Minibinder mutants against a DUF1947 domain-containing protein

The target is the DUF1947 domain-containing protein from a Thermoplasmatota archaeon.

Target sequence: MELKNQHRLKDKKVKIYSEELKDKLGDSPFGPEEAVDIADTDDEDEVLIIDDELVATFFDGELFPTIEGLLTVNATRRFVTVDMGAVKFVYNGADIMAPGIVDADENIREGDIVWVREIEHEKPLAVGRALTDGKEMIESEEGKVVKNLHHVGDGRFE

Starting binder, 69 residues: NEDEEREFALRMFRNGKEFYQLNIKTIKDEEEARKFREDMLKFLEELVEEYPEVFKGSPEVWELIRELR

Both the complexes and the binding outcomes described here are computed from models of target and binder together; none of them is measured.

1. The first mutant carries two mutations, Phe19→Trp and Ile27→Gln. Phe19 lies in the second half of the binder's helix 1, and Ile27 in the loop that follows it. The incumbent is the starting design, whose model does not settle on a trustworthy docking, so the contacts of the old residues cannot be stated. This double mutant is predicted to bind the target less tightly than the incumbent, which stays in place. The mutant has no reliable docking either. Trp is bulkier than Phe, and Gln swaps a greasy side chain for a polar one, but nothing here shows which change matters, or why.

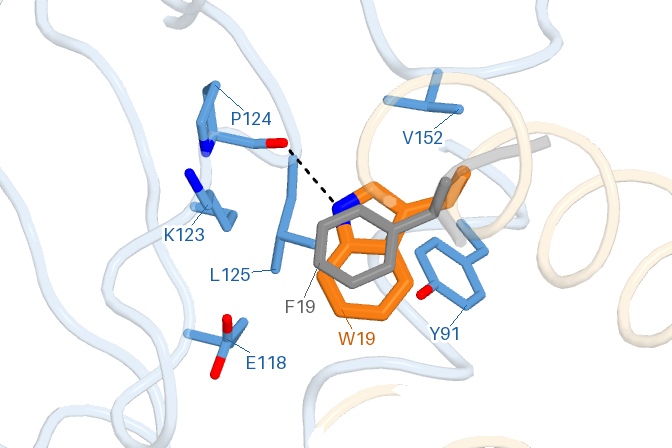
Close-up of Phe19→Trp, with the old side chain in gray, the new one in orange and the target's Tyr91, Glu118, Lys123, Pro124, Leu125 and Val152 in blue. Here and below, any dashes link polar atoms that lie close in one sampled model; only those that persist from model to model count as bonds in the text.

2. Glu32→Asp is a single mutation near the start of the binder's helix 2. It keeps the negative charge and shortens the side chain by one carbon. What Glu32 touches in the starting design is again unknown, for want of a dependable model. When Glu32→Asp is modeled, the complex with the target is predicted to be destabilized, and the starting design remains the incumbent. The mutant's docking is no clearer, so the contacts offer no explanation. Charge alone cannot be the reason, since it does not change.

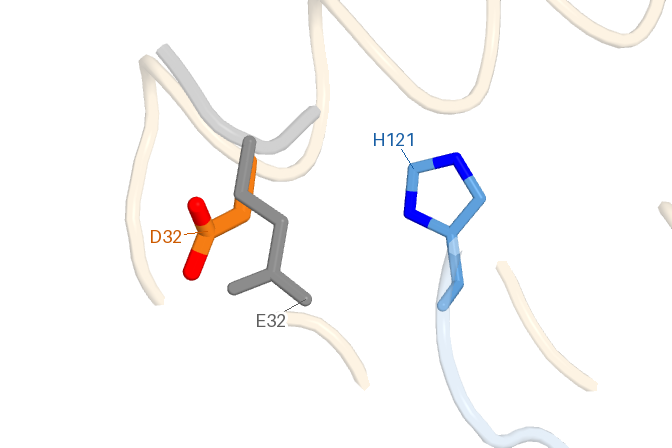
Close-up of Glu32→Asp, drawn with the target's His121.

3. The next mutant pairs Glu18→Asp with Phe19→Trp, two neighbors on helix 1. The first shortens an acid; the second is the Trp already seen in the first mutant, now with a different partner. The incumbent still gives no readable contacts for either residue. The predicted binding of this double mutant is weaker than that of the incumbent, and neither mutation is kept. No trustworthy docking appears. Trp19 has now been in two losing pairs, which counts mildly against it, but it has not been tried alone.

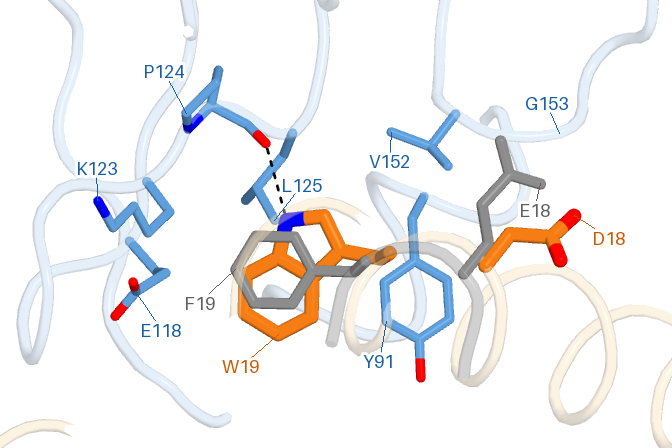
Close-up of Glu18→Asp and Phe19→Trp, drawn with the target's Tyr91, Glu118, Lys123, Pro124, Leu125, Val152 and Gly153.

4. Phe8→Thr replaces a large aromatic residue near the start of helix 1 with a small polar one. As before, the old residue's contacts are unknown. This mutant is predicted to bind the target more tightly than the incumbent, so Thr8 is carried forward. Its model does show a usable interface, in which Thr8 only grazes the target's Asn92. A small polar side chain may suit a place beside a polar residue better than a large aromatic one, but so light a contact explains little of the gain.

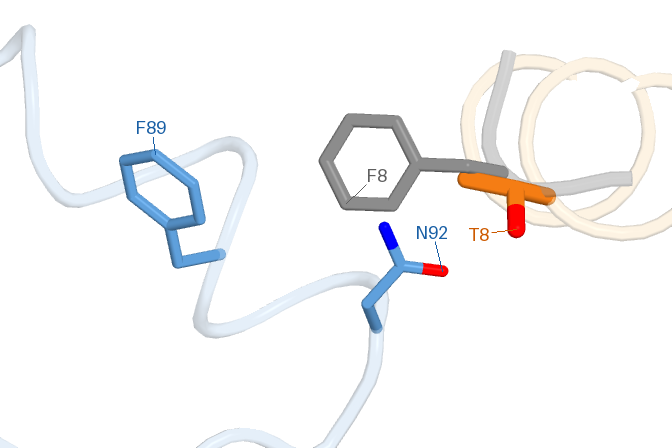
Close-up of Phe8→Thr, drawn with the target's Phe89 and Asn92.

5. Asn23→Glu puts a negative charge late in helix 1. In the incumbent, which now contains Thr8, Asn23 lies against the target's Lys123. When Asn23→Glu is modeled, the complex is predicted to be strongly destabilized, and Asn23 stays. The mutant loses any dependable docking, so there are no new contacts to read. An acid facing a lysine looks favorable on paper, and the contacts do not explain why this one fares so badly.

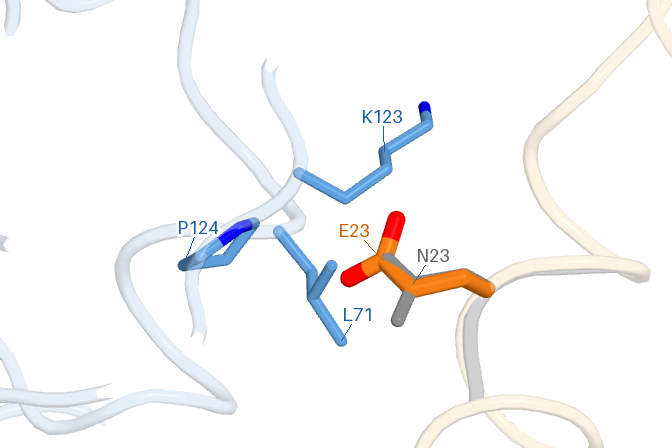
Close-up of Asn23→Glu, with the mutant laid onto the earlier design's pose, drawn with the target's Leu71, Lys123 and Pro124.

6. Glu18→Arg and Phe36→Leu come together. Glu18, on helix 1, rests on the target's Val152; Phe36, on helix 2, rests on the target's His121. The predicted binding of the double mutant is weaker than that of the incumbent, which is unchanged. Arg18 forms salt bridges with the target's Glu68 and Glu158 and lies against Val152 and Gly153, while Leu36 still covers His121. Elsewhere, the binder's Thr26 loses its hydrogen bond to the target's Lys123, and Ile27 loses its packing there. Those losses may outweigh the new charge pairs, though the pair of mutations cannot be separated.

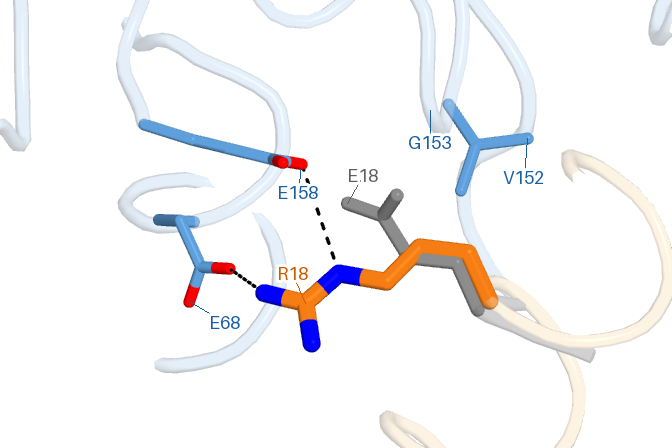
Close-up of Glu18→Arg, drawn with the target's Glu68, Val152, Gly153 and Glu158.

7. Lys35→Arg, on helix 2, exchanges one positive side chain for another. Lys35 makes a salt bridge with the target's Glu120 and lies against His121. This mutant is predicted to bind about as tightly as the incumbent, and Lys35 is retained. Arg35 has no salt bridge in the model and only brushes His121. Since the positive charge is kept, some general attraction to Glu120 may remain, which would fit the small effect.

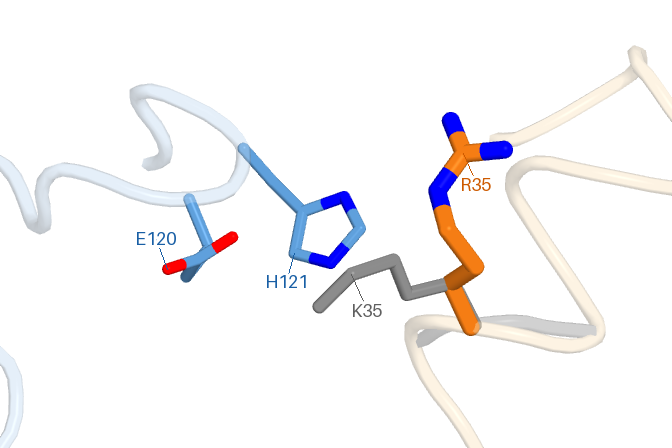
Close-up of Lys35→Arg, drawn with the target's Glu120 and His121.

8. Asn15→Trp and Glu32→Arg are tried together. Asn15, midway along helix 1, hydrogen-bonds through its side chain to the backbone of the target's Tyr91 and packs against Tyr91 and Gly153. Glu32 makes only slight contact with His121. When the two are modeled together, the complex is predicted to be strongly destabilized, and neither is kept. No reliable docking survives. Trp is far larger than Asn and may not fit so close to the target, but Arg32 changes at the same time, so the blame stays shared.

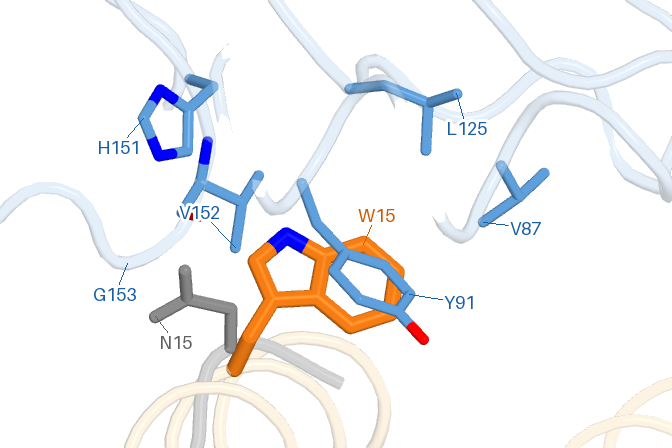
Close-up of Asn15→Trp, drawn with the target's Val87, Tyr91, Leu125, His151, Val152 and Gly153.

9. Phe19→Glu puts an acid where the incumbent has an aromatic ring. Phe19 packs against five target residues: Tyr91, Glu118, Lys123, Leu125 and Val152. The predicted binding of this mutant is far weaker than that of the incumbent, and Phe19 stays. The model no longer gives a trustworthy docking. The likely reason is that a charged side chain is a poor substitute for a greasy ring against Tyr91, Leu125 and Val152, and it would also sit near the like charge of Glu118.

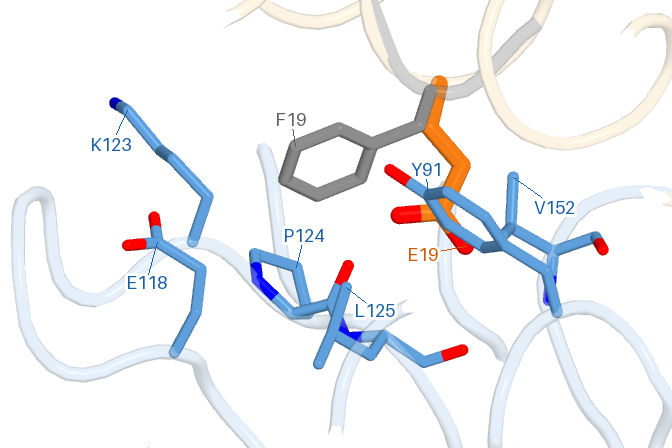
Close-up of Phe19→Glu, with the mutant laid onto the earlier design's pose, drawn with the target's Tyr91, Glu118, Lys123, Pro124, Leu125 and Val152.

10. Asn15→Ser returns to the middle of helix 1 with a smaller polar residue. As above, Asn15 hydrogen-bonds to the backbone of the target's Tyr91 and packs against Tyr91 and Gly153. This mutant is predicted to bind the target far more tightly than the incumbent, and Ser15 joins Thr8 in the design carried forward. The side chain of Ser15 hydrogen-bonds to the backbone of both Tyr91 and Val152 and still packs against Tyr91. Glu18 now lies against Gly153, and Glu32 hydrogen-bonds to His121. A small polar side chain probably allows a closer fit here while keeping the hydrogen bonding.

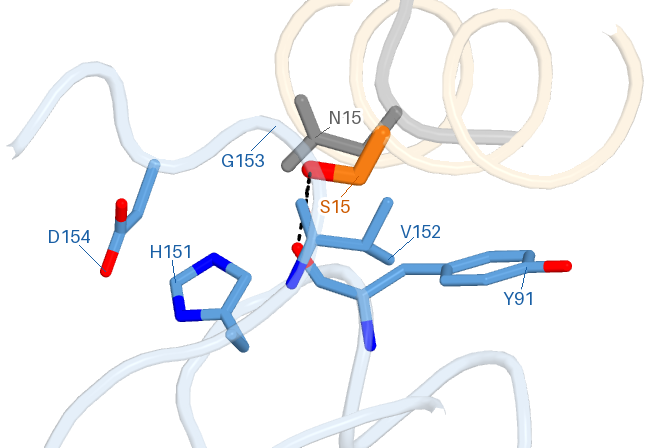
Close-up of Asn15→Ser, drawn with the target's Tyr91, His151, Val152, Gly153 and Asp154.

11. Phe19→Tyr is combined with Asp39→Gly. Phe19 keeps its five packing partners in the incumbent. Asp39, on helix 2, hydrogen-bonds to the target's His121 but lies close to Glu120, which has the same charge. When both mutations are modeled, the complex is predicted to be strongly destabilized, and the incumbent holds. Tyr19 keeps all five contacts and adds a hydrogen bond to Glu118. Gly39 has no lasting contact, and Lys35 loses both its salt bridge with Glu120 and its packing on His121. The visible losses are all on helix 2, but they do not clearly account for so large a drop, and Tyr19 is not cleared.

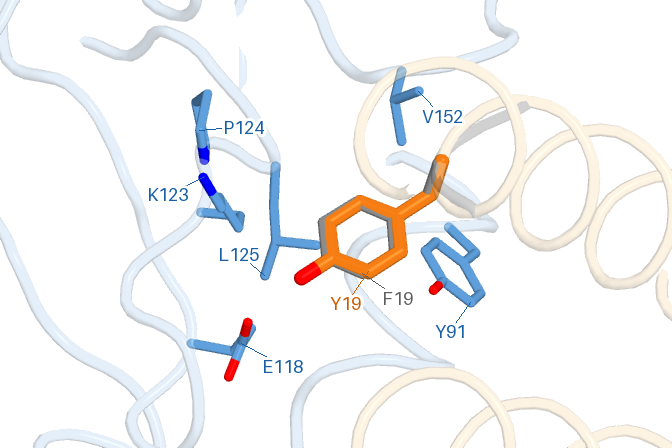
Close-up of Phe19→Tyr, drawn with the target's Tyr91, Glu118, Lys123, Pro124, Leu125 and Val152.

12. Glu32→Ser removes a charge from the start of helix 2. In the incumbent, Glu32 hydrogen-bonds to the target's His121. The predicted binding of this mutant is on par with that of the incumbent, and Glu32 is kept. Ser32 only skims His121, and Asp39 loses its own hydrogen bond to the same residue. Two polar contacts vanish at little predicted cost, which suggests that neither contributes much.

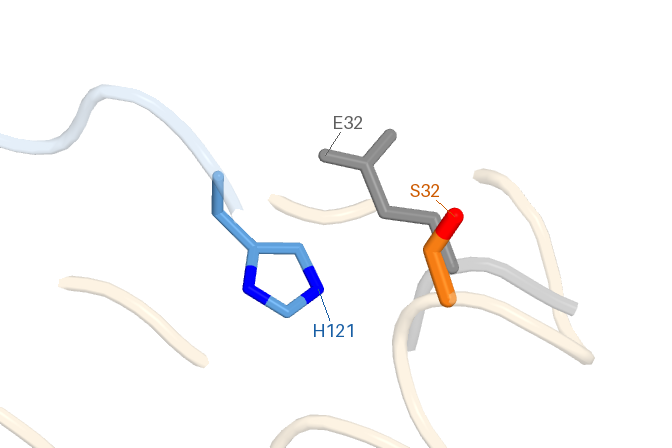
Close-up of Glu32→Ser, drawn with the target's His121.

13. Phe43→Trp enlarges an aromatic residue on helix 2 that packs against the target's Tyr91. This mutant is predicted to bind the target less tightly than the incumbent, so Phe43 remains. Trp43 still packs against Tyr91. Glu18 gains a hydrogen bond to the backbone of Gly153 and Thr26 packs on Leu71, while Glu32 loses its hydrogen bond to His121 and Lys35 its salt bridge with Glu120. The larger ring may force small shifts along helix 2, but the contact at position 43 itself does not show why binding should suffer.

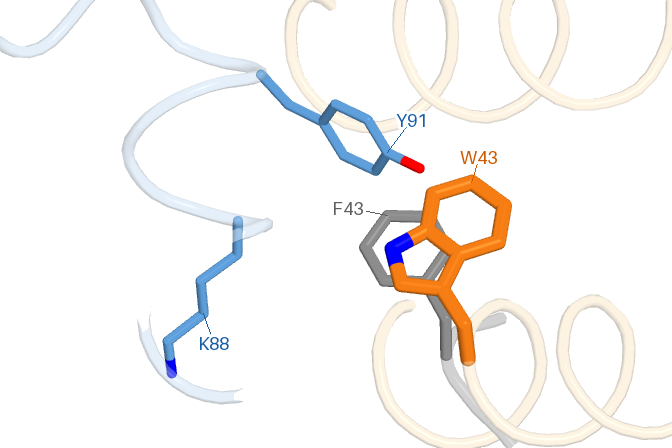
Close-up of Phe43→Trp, drawn with the target's Lys88 and Tyr91.

14. Arg14→His and Asp39→Ser are made together. Arg14, on helix 1, barely reaches the target's Gly153; Asp39 hydrogen-bonds to His121 beside the like-charged Glu120. When the pair is modeled, the stability of the complex is predicted to be essentially unaffected, and neither mutation is adopted. His14 packs on Gly153 and hydrogen-bonds to its backbone, and Ser39 hydrogen-bonds to both Glu120 and His121. Against this, Thr26, Glu32 and Lys35 each lose a polar contact, with Lys123, His121 and Glu120 respectively. Gains and losses may simply cancel.

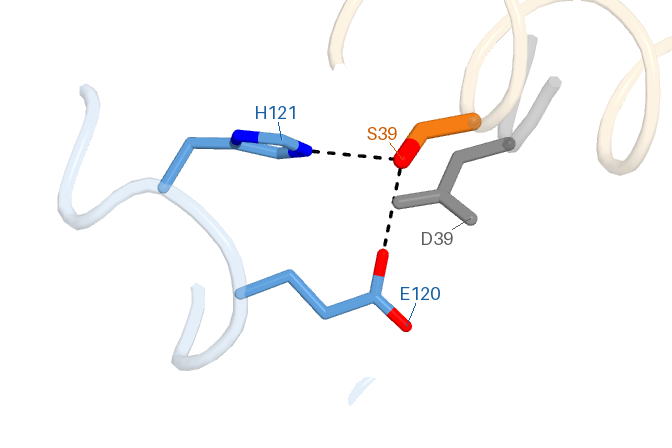
Close-up of Asp39→Ser, drawn with the target's Glu120 and His121.

15. Leu22→Ala and Asp39→Glu form the next pair. Leu22, on helix 1, lightly touches the target's Glu68, Leu71 and Val152, and Asp39 has the contacts just described for the incumbent. The predicted binding of the double mutant is far weaker than that of the incumbent, which is unchanged. The model has no dependable docking. Ala offers less greasy surface than Leu, and Glu39 keeps the charge that sits near Glu120; either could contribute, and the pair does not say which.

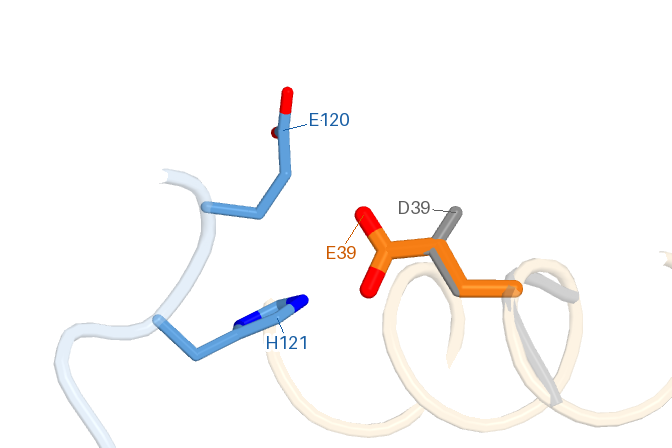
Close-up of Asp39→Glu, with the mutant laid onto the earlier design's pose, drawn with the target's Glu120 and His121.

16. Met12→Ile and Asn23→Ser both fall on helix 1. Met12 packs against the target's Lys88 and Asn92, and Asn23 against Lys123. This double mutant is predicted to bind the target more tightly than the incumbent, so Ile12 and Ser23 join Thr8 and Ser15. Ile12 packs against Tyr91 and Asn92, and Ser23 keeps its place on Lys123. Nearby, Leu22 now packs on Glu68 and Thr26 on Leu71. Trading contact with a charged lysine for contact with an aromatic ring plausibly suits a greasy side chain, but the gain belongs to the pair.

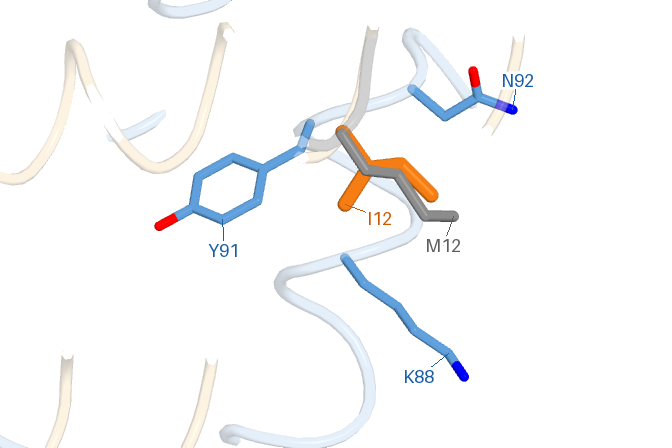
Close-up of Met12→Ile, drawn with the target's Lys88, Tyr91 and Asn92.

17. Lys35→Arg is tried again, now on the updated incumbent. Lys35 still has its salt bridge with the target's Glu120 and its packing on His121. When Arg35 is modeled, the complex is again predicted to be neither clearly stabilized nor destabilized, and Lys35 stays. Arg35 packs on His121 without the salt bridge. The repeat agrees with the earlier result: that salt bridge seems to add little, provided a positive side chain remains.

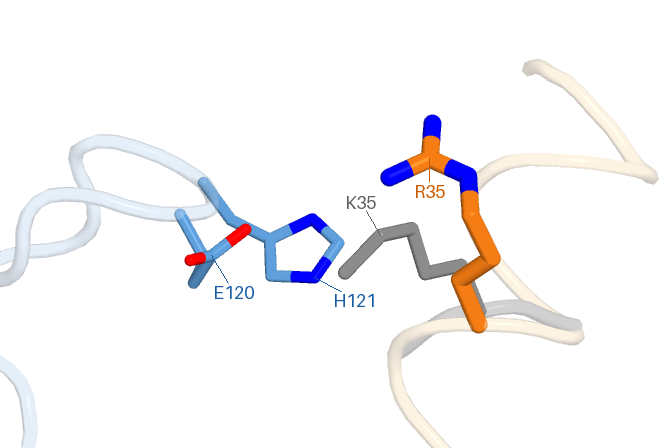
Close-up of Lys35→Arg, drawn with the target's Glu120 and His121.

18. Arg14→Lys keeps the positive charge on helix 1. Arg14 barely reaches the target's Gly153. The predicted binding of this mutant is on par with that of the incumbent, and Arg14 is kept. Lys14 forms a salt bridge with the target's Glu158, while Ile12 loses its packing on Asn92. The new charge pair may be offset by that loss, or may be worth little in itself.

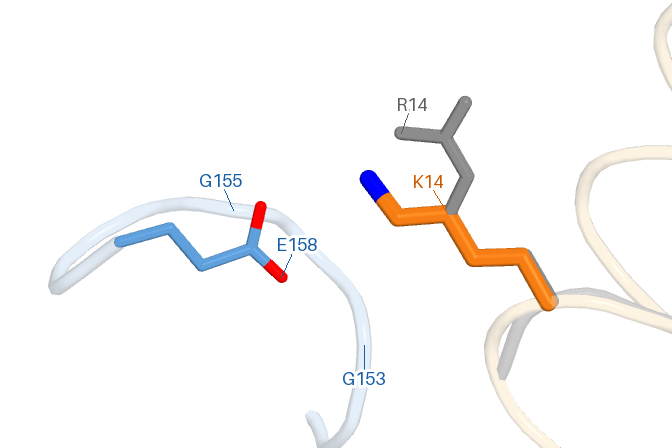
Close-up of Arg14→Lys, drawn with the target's Gly153, Gly155 and Glu158.

The best design is therefore the incumbent from the sixteenth mutant, with Phe8→Thr, Met12→Ile, Asn15→Ser and Asn23→Ser. It is predicted to bind far better than the starting design, and its modeled interface is well defined.

Final binder: NEDEERETALRIFRSGKEFYQLSIKTIKDEEEARKFREDMLKFLEELVEEYPEVFKGSPEVWELIRELR

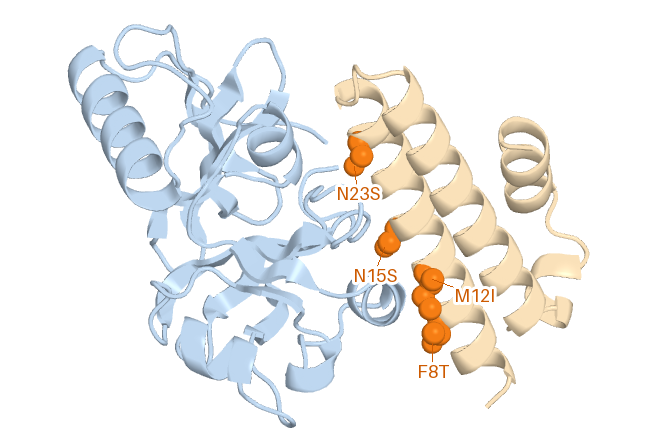
The whole final complex, with the target in pale blue, the binder in pale orange and the side chains that differ from the starting design as orange spheres.

What this target wants from a binder, as far as the predictions go, is a helix that presents a greasy ring flanked by small polar residues. Position 19 carries the center: Phe packs among the target's Tyr91, Glu118, Lys123, Leu125 and Val152. Glu there is predicted to be ruinous, while Trp and Tyr appear only in losing pairs, so Phe is the safest choice. Position 15 favors a small side chain that can hydrogen-bond to the target's backbone at Tyr91 and Val152; Ser does this best, and Trp is a doubtful choice. Position 23, against Lys123, accepts Asn or Ser but not Glu. At position 12, Ile beside Tyr91 and Asn92 looks good, though its benefit is not separated from that of Ser23. At position 8, Thr is favored over Phe.

On helix 2, Phe43 against Tyr91 is preferred to the larger Trp. The polar contacts around Glu120 and His121 look more forgiving: Lys35→Arg and Glu32→Ser change little, and Asp39→Ser is tolerated alongside Arg14→His. Extra salt bridges at the edge, from Arg18 or Lys14, bring no predicted gain in the mutants that have them. The predictions favor protecting the packing around Phe19 and the small residue at 15 before adding charge, and avoiding acids at positions 19 and 23. Arg11, which contacts Asn92, and Glu50, which pairs with Lys88, are also part of the final modeled interface, but neither has been varied, so their importance remains open.